# Side-chain swaps in a minibinder against 8-oxo-dGTP diphosphatase

The target is 8-oxo-dGTP diphosphatase from Planctomycetaceae.

Target sequence: MSARKSNRIGIAVVEYQRQFLIGVRDAHAPLAGFHEFPGGKCEPDESAEQCAVRECLEETGLKVTALQEIRYEEHAYDHADVQLHFWLCQPVETQTVFTDQNLKGFHWIPAKHLLDLRFPEANKSLIELLVNTYASE

Starting minibinder: LEELKREAEKALVESHRAATKSNLALIRTLEKLVAGSPELRKKVRALRKTLQDELLAQHHRGQQEIDKIFQ

In silico complex, binder last:
């Protein structure tokens, strides 16, 4: 029986028309002012894929479908291991995506502008991948 | 044309998800086989990343081709 103290994190990298759904971390949270994707802790019987979809709906109101895990990062801390699962997602209903701009503080940011934003260091490889893939012609 | 484009995009998504599941099955098998070797685990992690990047690039190219077909 494993005594693993593991925090599995599901993160929704939501893409539509080369834009990504991005928020800013709360002023009272760690890394306040840094940009982030929707996401959070997985529930005990929840896959990271399911978690990313659920957290995106809870945090932004946008229903998405998950397509692919595109990055996986592990970090070991004194109290727990953190497993970051970055899942590429897309909106389920696309006809209203840009007609509803109030996504609970999240905004659509073009891929070409992602390097202008401050992201946590754990996201660096992901941001490079997204820019290289979606910002090039 | 817009409805046909949406049908094509849905098919692309379905194809991409199937390919992702196939690659993941391979990687999980390799991870079990190499569990006892730190050096081989590192190589399998590198392969996983390479396959993920190739799938993402393939999906993006497919979307670009769909855009061209239905422009």
């Amino acid at each position: 029986m494993s005594a693993r103290k593991s925090n599995r994190i599901g993160i929704a990298v939501v893409e539509y028309q080369r834009q990504f759904l991005i928020g800013v971390r709360d002023a009272h949270a760690p890394l306040a002012g840094f940009h982030e994707f929707p996401g959070g802790k997985c529930e005990p019987d929840e896959s990271a894929e399911q978690c990313a979809v659920r957290e995106c709906l809870e945090e932004t109101g946008l229903k998405v479908t998950a397509l692919q895990e595109i990055r996986y990062e592990e970090h070991a801390y004194d109290h727990a291991d953190v497993q970051l699962h970055f899942w590429l997602c897309q909106p389920v209903e696309t006809q209203t995506v840009f007609t509803d701009q109030n996504l609970k503080g999240f905004h659509w940011i073009p891929a070409k502008h992602l390097l202008d934003l401050r992201f946590p260091e754990a996201n660096k490889s992901l941001i490079e991948l997204l820019v290289n893939t979606y910002a090039s012609e | 044309l817009e409805e046909l484009k949406r049908e094509a995009e849905k098919a692309l998504v379905e194809s991409h998800r199937a390919a992702t599941k196939s690659n993941l099955a391979l990687i999980r098998t390799l991870e079990k086989l190499v569990a006892g070797s730190p050096e081989l685990r590192k190589k399998v992690r590198a392969l996983r990343k390479t396959l993920q990047d190739e799938l993402l690039a393939q999906h993006h190219r497919g979307q670009q081709e769909i855009d061209k077909i239905f422009q």

All structures and effects described here are predictions from a structural model, plausible but unverified by experiment.

## L56Y

Leu56, on the binder's second helix, rests against the target's Ile70, Leu129, Thr133 and Tyr134. Here L56Y sharply lowers predicted binding. The candidate cannot be placed reliably on the target, so there are no contacts to explain the loss. The starting sequence remains the working design.

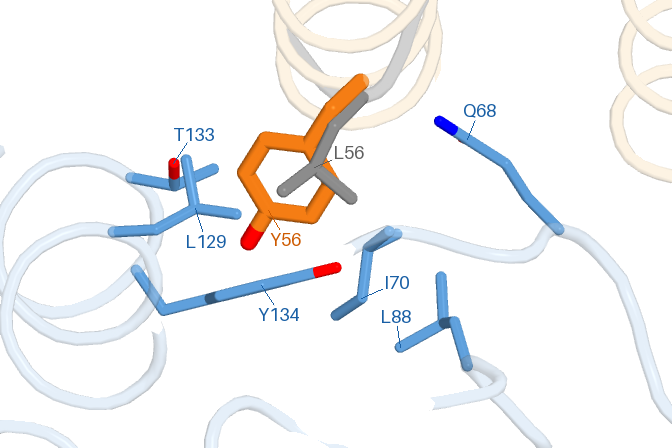
L56Y laid onto the earlier pose, with the old side chain gray, the new one orange and target residues, including Ile70, Leu129 and Tyr134, blue. Throughout, dashed lines are the polar contacts of just the one model drawn; the discussion ignores those that don't recur across predictions.

## L55M

Next door, binder Leu55 only grazes target Gln68. Set against the working design, the L55M candidate is predicted to bind better, and the swap is kept. Methionine also just brushes Gln68, while binder Gln52 loses its hydrogen bond to the backbone of target Glu69. Nothing in these contacts accounts for the gain.

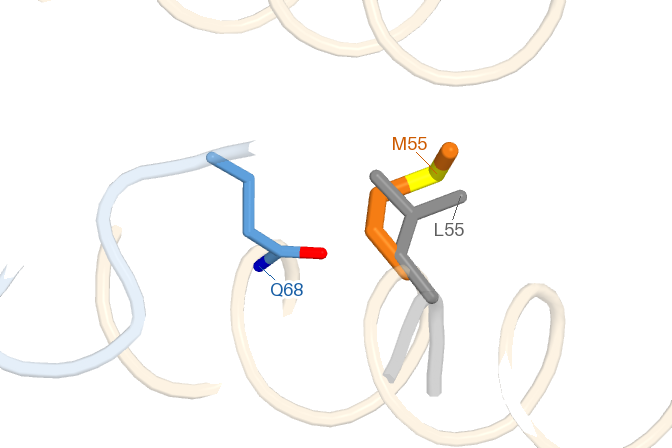
L55M beside target Gln68.

## H16T

On the binder's first helix, His16 lies against target Leu67 and Gln68 and hydrogen-bonds to the latter. H16T is a predicted gain for binding and is carried forward.

Threonine touches both residues without the hydrogen bond, and binder Gln52 loses its backbone bond to Gln68. However, binder Thr20 and Leu24 now reach target Trp87, and binder Arg45 meets target Glu74. A smaller side chain may let the helices settle more snugly onto the target's strands.

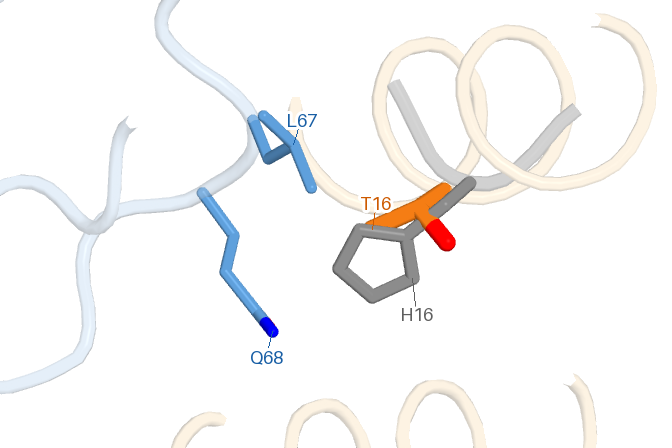
H16T with target Leu67 and Gln68.

## M55L

Binder Met55 now sits against target Gln68, and M55L restores the original leucine. The candidate's computed affinity increases, so the working design becomes the starting sequence plus H16T.

Leucine keeps the contact, and binder Gln52 regains its backbone bond to Gln68, although binder Val13, Thr16 and His60 give up interactions. Since methionine was preferred before H16T, the choice at 55 probably depends on how the rest of the binder sits.

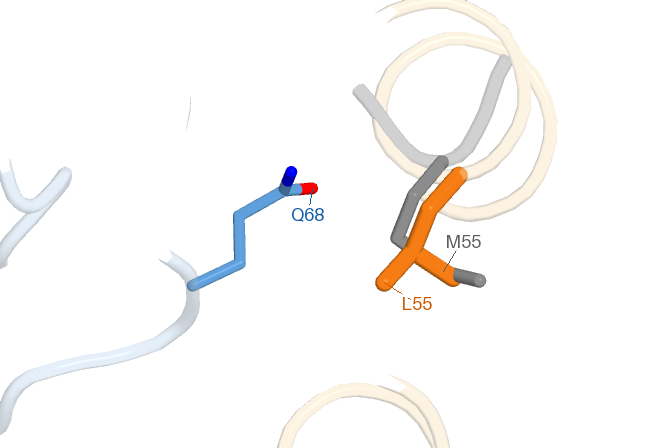
M55L next to target Gln68.

## R48H

Arg48, on the binder's second helix, forms a salt bridge with target Glu69 and leans on Tyr72. For R48H, the predicted binding verdict is strongly unfavorable, and arginine stays.

Histidine finds no lasting partner. Binder Leu24 leaves target Trp87 and binder Arg45 loses a salt bridge to Glu74, despite some new packing on target Leu67 and Tyr134. The cost could come from the local losses or from this wider rearrangement.

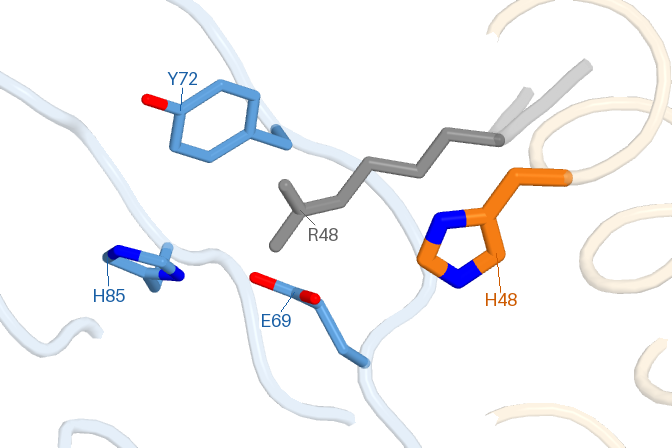
R48H with target Glu69, Tyr72 and His85.

## L56Y on the Thr16 background

Binder Leu56 now touches target Gln68, Leu129 and Thr133, and its backbone hydrogen-bonds to Gln68. Here L56Y keeps predicted binding about steady, and it is not adopted.

Tyrosine retains the backbone bond, lies among target Ile70, Leu88, Leu129, Leu130 and Thr133, and hydrogen-bonds to Glu15. Binder His60 and Gln64 also gain bonds to target Glu137. The cost of burying polar groups may offset these additions. Still, a swap that was very damaging in the starting sequence is tolerated once Thr16 is present.

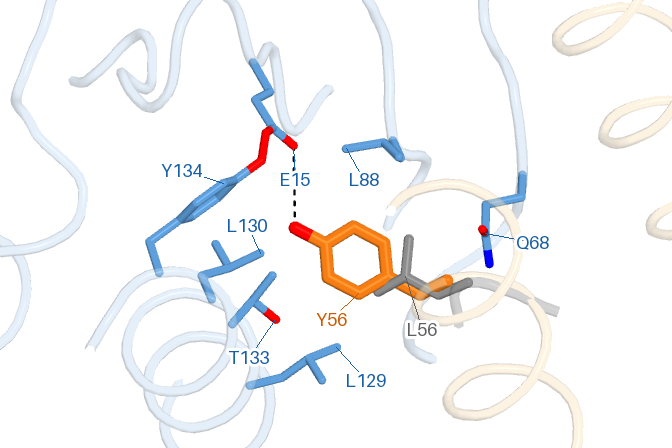
L56Y among target residues including Glu15, Leu88, Leu129 and Leu130.

## T20N and L56Y

Thr20, on the binder's first helix, touches target Gln68 and Trp87 and hydrogen-bonds to the backbone of Leu67. This candidate combines T20N with L56Y, again replacing the leucine beside target Leu129 and Thr133. Its modelled binding is superior to that of the working design, and both swaps are kept.

Asn20 holds the same packing but bonds to the backbone of target Glu69, a residue that binder Leu24 now touches too. Tyr56 repeats its contacts from the previous candidate. Because L56Y alone was neutral, the longer reach of asparagine's amide may make the difference, either by itself or in concert with the tyrosine.

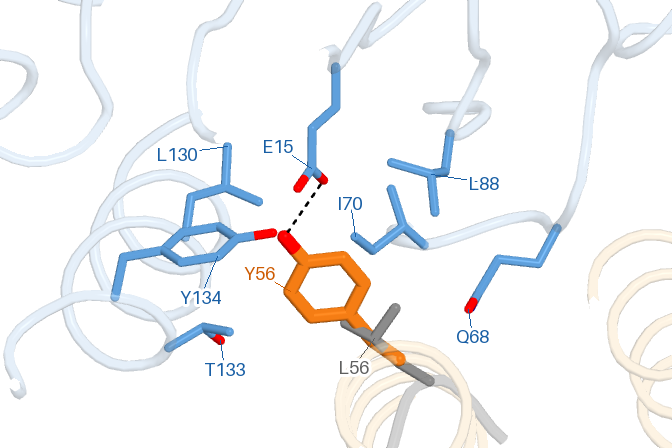
The L56Y swap of this pair, with target residues including Glu15, Ile70 and Leu88.

## R17L

From the binder's first helix, Arg17 makes a salt bridge with target Glu49, bonds to the backbone of Ala66 and lies along Leu67. R17L is a predicted loss for binding and is dropped. Leucine preserves only the Leu67 contact, suggesting that it can stand in for arginine's hydrocarbon stem but not its charged tip.

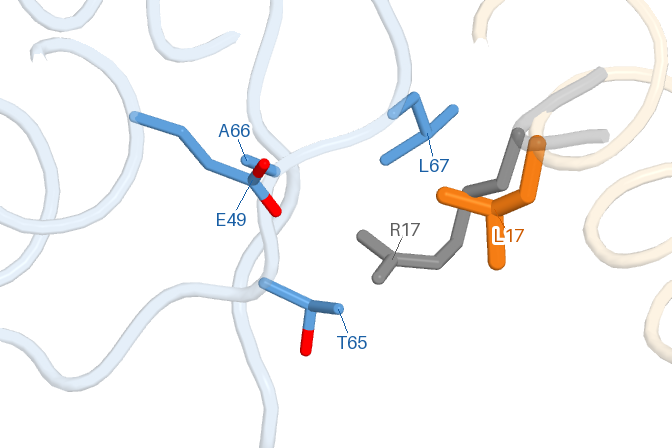
R17L with target Glu49, Thr65, Ala66 and Leu67.

## N20F

Binder Asn20 sits against target Gln68 and Trp87 while bonding to the Glu69 backbone. With N20F, predicted affinity decreases steeply, so asparagine stays. No dependable binding arrangement emerges. Phenylalanine cannot supply the side-chain hydrogen bond and may be too bulky here, though that is an inference from chemistry alone.

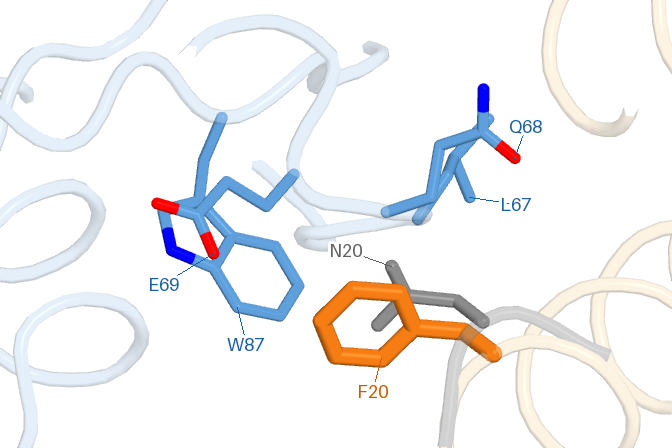
N20F with target Leu67, Gln68, Glu69 and Trp87.

## H60F

His60, on the binder's second helix, rests on the target's helical residues Thr133 and Tyr134. For H60F, the computed binding verdict is neutral, and histidine is retained. Phenylalanine touches the same residues, so a ring's packing probably matters more here than its polarity.

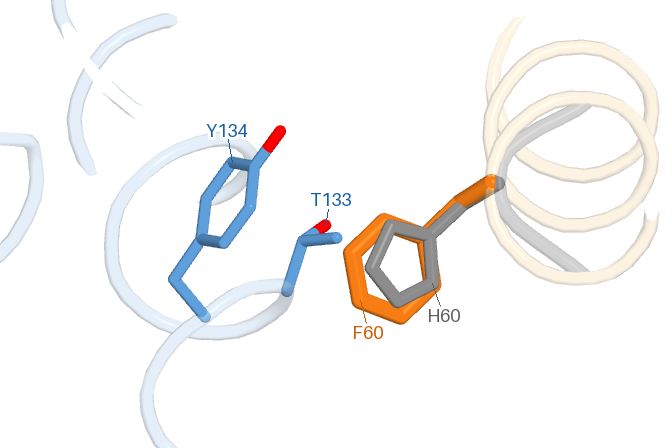
H60F against target Thr133 and Tyr134.

## Y56K

Binder Tyr56 occupies the largely hydrophobic patch around target Ile70, Leu88, Leu129 and Leu130, with a hydrogen bond to Glu15. Here Y56K greatly lowers predicted binding and is rejected.

Lysine still touches Ile70 and Leu129 and gains a bond to target Thr133, but it loses Glu15, Leu88 and Leu130. Binder His60 also slips off Thr133. A slender, charged side chain probably fills this patch poorly and pays for shedding its water.

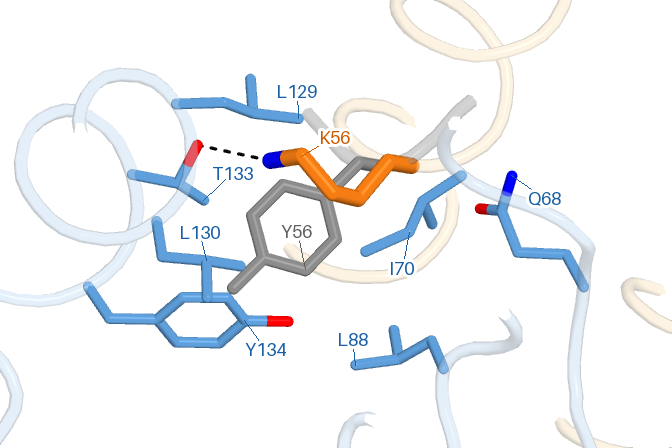
Y56K with target residues including Ile70, Leu88, Leu130 and Thr133.

## R48M and D53Y

On the binder's second helix, Arg48 pairs with target Glu69 and touches Tyr72, while Asp53 pairs with target Arg71 and touches Leu129. Set against the working design, the candidate carrying R48M and D53Y has far inferior predicted binding, and neither swap is kept.

Met48 and Tyr53 preserve the packing, but both salt bridges vanish. Binder Lys49 parts from Arg71 and binder Leu24 from Glu69, while Tyr56 picks up target Tyr134. Lost charge pairing is a plausible cause, although this candidate cannot tell us which swap is responsible.

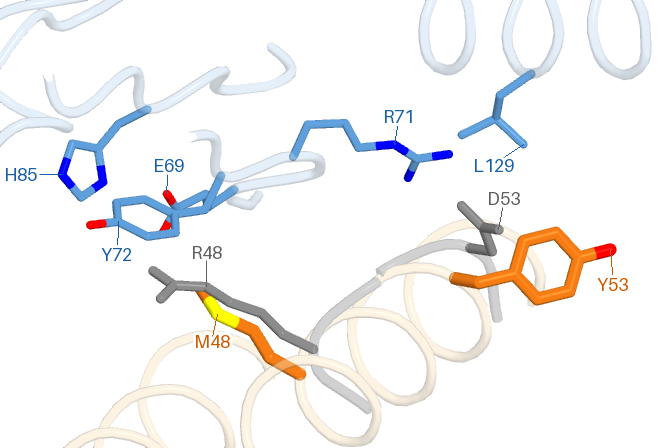
R48M and D53Y with target Glu69, Arg71, Tyr72, His85 and Leu129.

## R45Y

Arg45, on the binder's second helix, lies against target Tyr72, bonds to its backbone and forms a salt bridge with Glu73. R45Y is binding-neutral in the model, so arginine remains.

Tyrosine lies against target Tyr72 and Glu74, bonds to both backbones and also hydrogen-bonds to Glu73. These interactions seem to be a roughly even trade for the salt bridge.

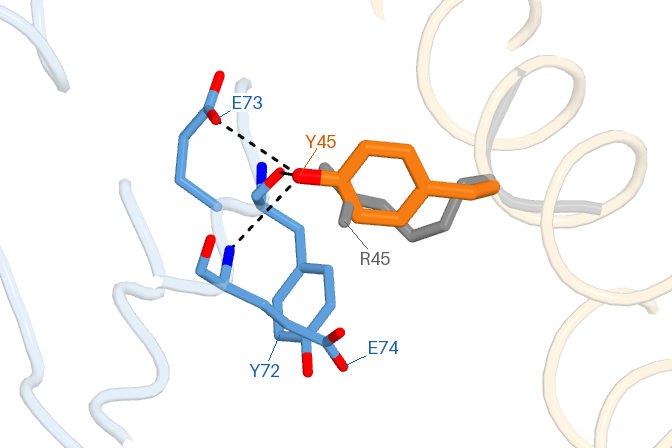
R45Y alongside target Tyr72, Glu73 and Glu74.

## R48A

R48A cuts binder Arg48, with its links to target Glu69 and Tyr72, back to a methyl group. The candidate's predicted affinity is maintained, and the working design is unchanged.

Alanine makes no persistent contact, and binder Gln52 loses its bond to Glu69 and its packing on target Arg71. A new salt bridge between binder Arg41 and target Glu74 may compensate. The Arg48 bridge thus appears dispensable, and the R48H result more likely reflects how histidine is accommodated than the missing charge alone.

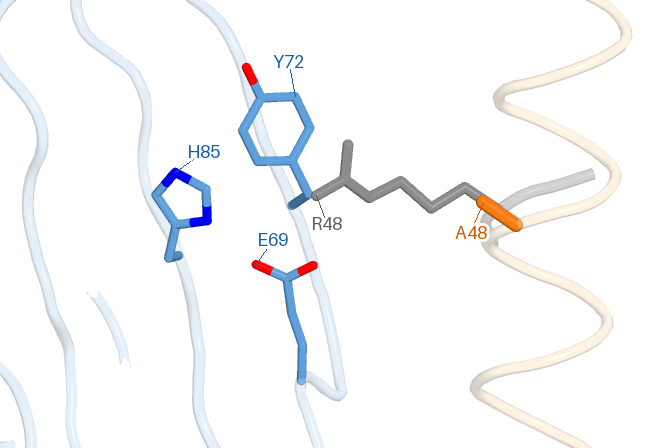
R48A near target Glu69, Tyr72 and His85.

## Y56Q

Binder Tyr56 reaches across target Ile70, Leu88, Leu129, Leu130 and Thr133 to Glu15. For Y56Q, the predicted binding verdict is unfavorable, and tyrosine stays.

Glutamine touches Ile70 and Thr133 and bonds to the latter, but misses Glu15 and the leucines. Like lysine, it probably underfills the patch, and its lack of charge may explain the milder penalty.

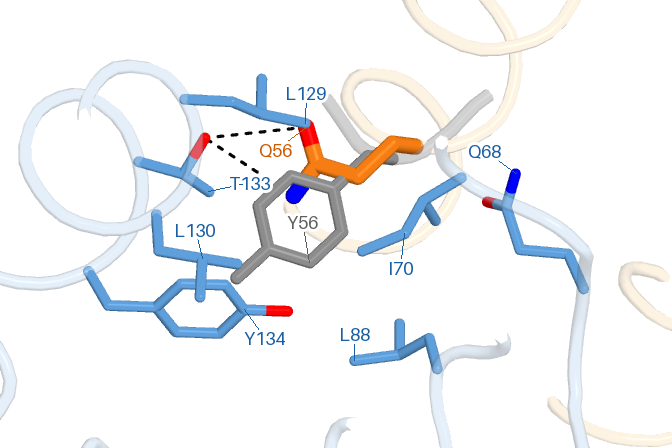
Y56Q with target residues including Ile70, Leu88, Leu129 and Thr133.

## D53E

Binder Asp53 forms a salt bridge with target Arg71 and touches Leu129. Here D53E keeps computed binding steady, so aspartate is retained. Glutamate preserves both interactions and adds packing against Arg71, while binder His60 meets target Glu137. Either length seems acceptable as long as the negative charge is there.

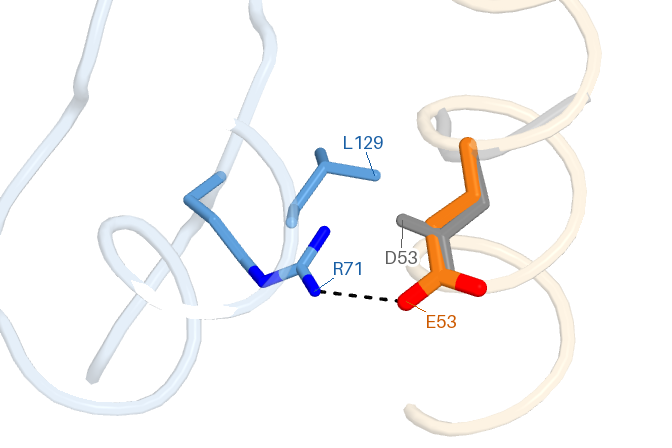
D53E with target Arg71 and Leu129.

## R17N

Binder Arg17 ties the first helix to target Glu49, Ala66 and Leu67. Compared with the working design, the R17N candidate is expected to bind far more weakly, and it is discarded. Its position on the target is too uncertain to read contacts from. Short, neutral asparagine presumably offers neither arginine's reach to Glu49 nor the nonpolar surface that leucine still provided.

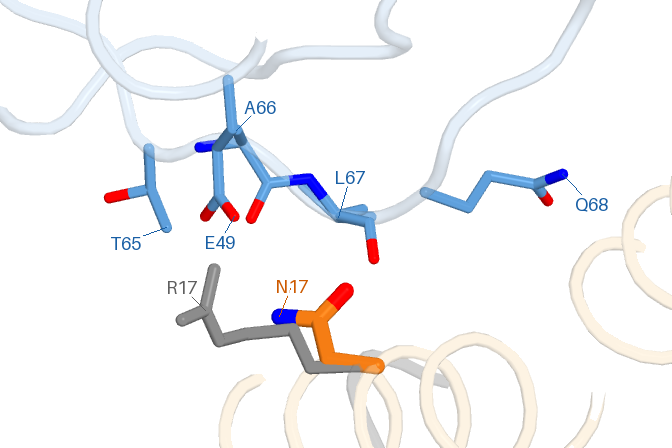
R17N laid onto the earlier pose, with target residues including Glu49, Ala66 and Leu67.

## D53I

D53I puts a branched, nonpolar side chain where binder Asp53 meets target Arg71 and Leu129. The swap is a large predicted loss for binding and is not kept.

Isoleucine holds no stable contact, binder Lys49 leaves Arg71, and binder Tyr56 exchanges its bond to target Glu15 for one to Thr133. Together with the neutral D53E result, this points to a need for an acid opposite Arg71, perhaps partly to offset the nearby positive charge of Lys49. It also makes D53Y a reasonable suspect in the earlier double swap.

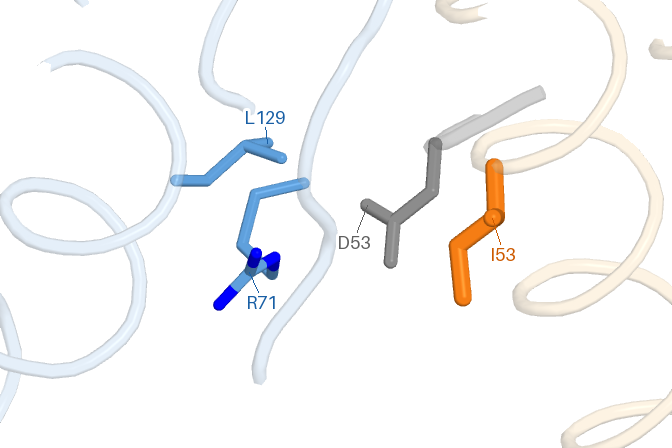
D53I beside target Arg71 and Leu129.

## The final design

The best design overall comes from the T20N and L56Y candidate. It differs from the start by H16T, T20N and L56Y, is predicted to bind far better, and has a confidently modelled interface.

Final sequence: LEELKREAEKALVESTRAANKSNLALIRTLEKLVAGSPELRKKVRALRKTLQDELYAQHHRGQQEIDKIFQ

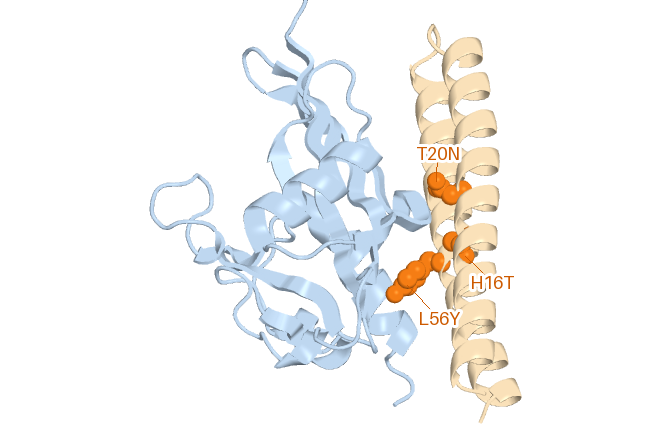
The whole final complex, with the target pale blue, the binder pale orange and the side chains that differ from the start as orange spheres.

## What this target wants from a binder

The predictions favor two helices laid over the target's strand residues Leu67 to Glu73, with the second also reaching the helix around Leu129 and Thr133. On the binder's first helix, they favor arginine at 17 to reach target Glu49, asparagine at 20 to bond to the Glu69 backbone, and compact threonine over histidine at 16.

On the second helix, they favor an acid of either length at 53, facing target Arg71. Alongside Thr16 and Asn20, they favor tyrosine at 56, whose ring covers the hydrophobic patch while its hydroxyl reaches target Glu15. There is more latitude elsewhere, with tyrosine tolerated at binder position 45, alanine at 48 and phenylalanine at 60.

The predictions argue against leucine or asparagine at 17, a bulky ring at 20, histidine at 48, a nonpolar residue at 53, and lysine or glutamine at 56. Preferences at 55 and 56 shift with the residue at 16, so swaps there are worth retesting whenever the rest of the interface changes.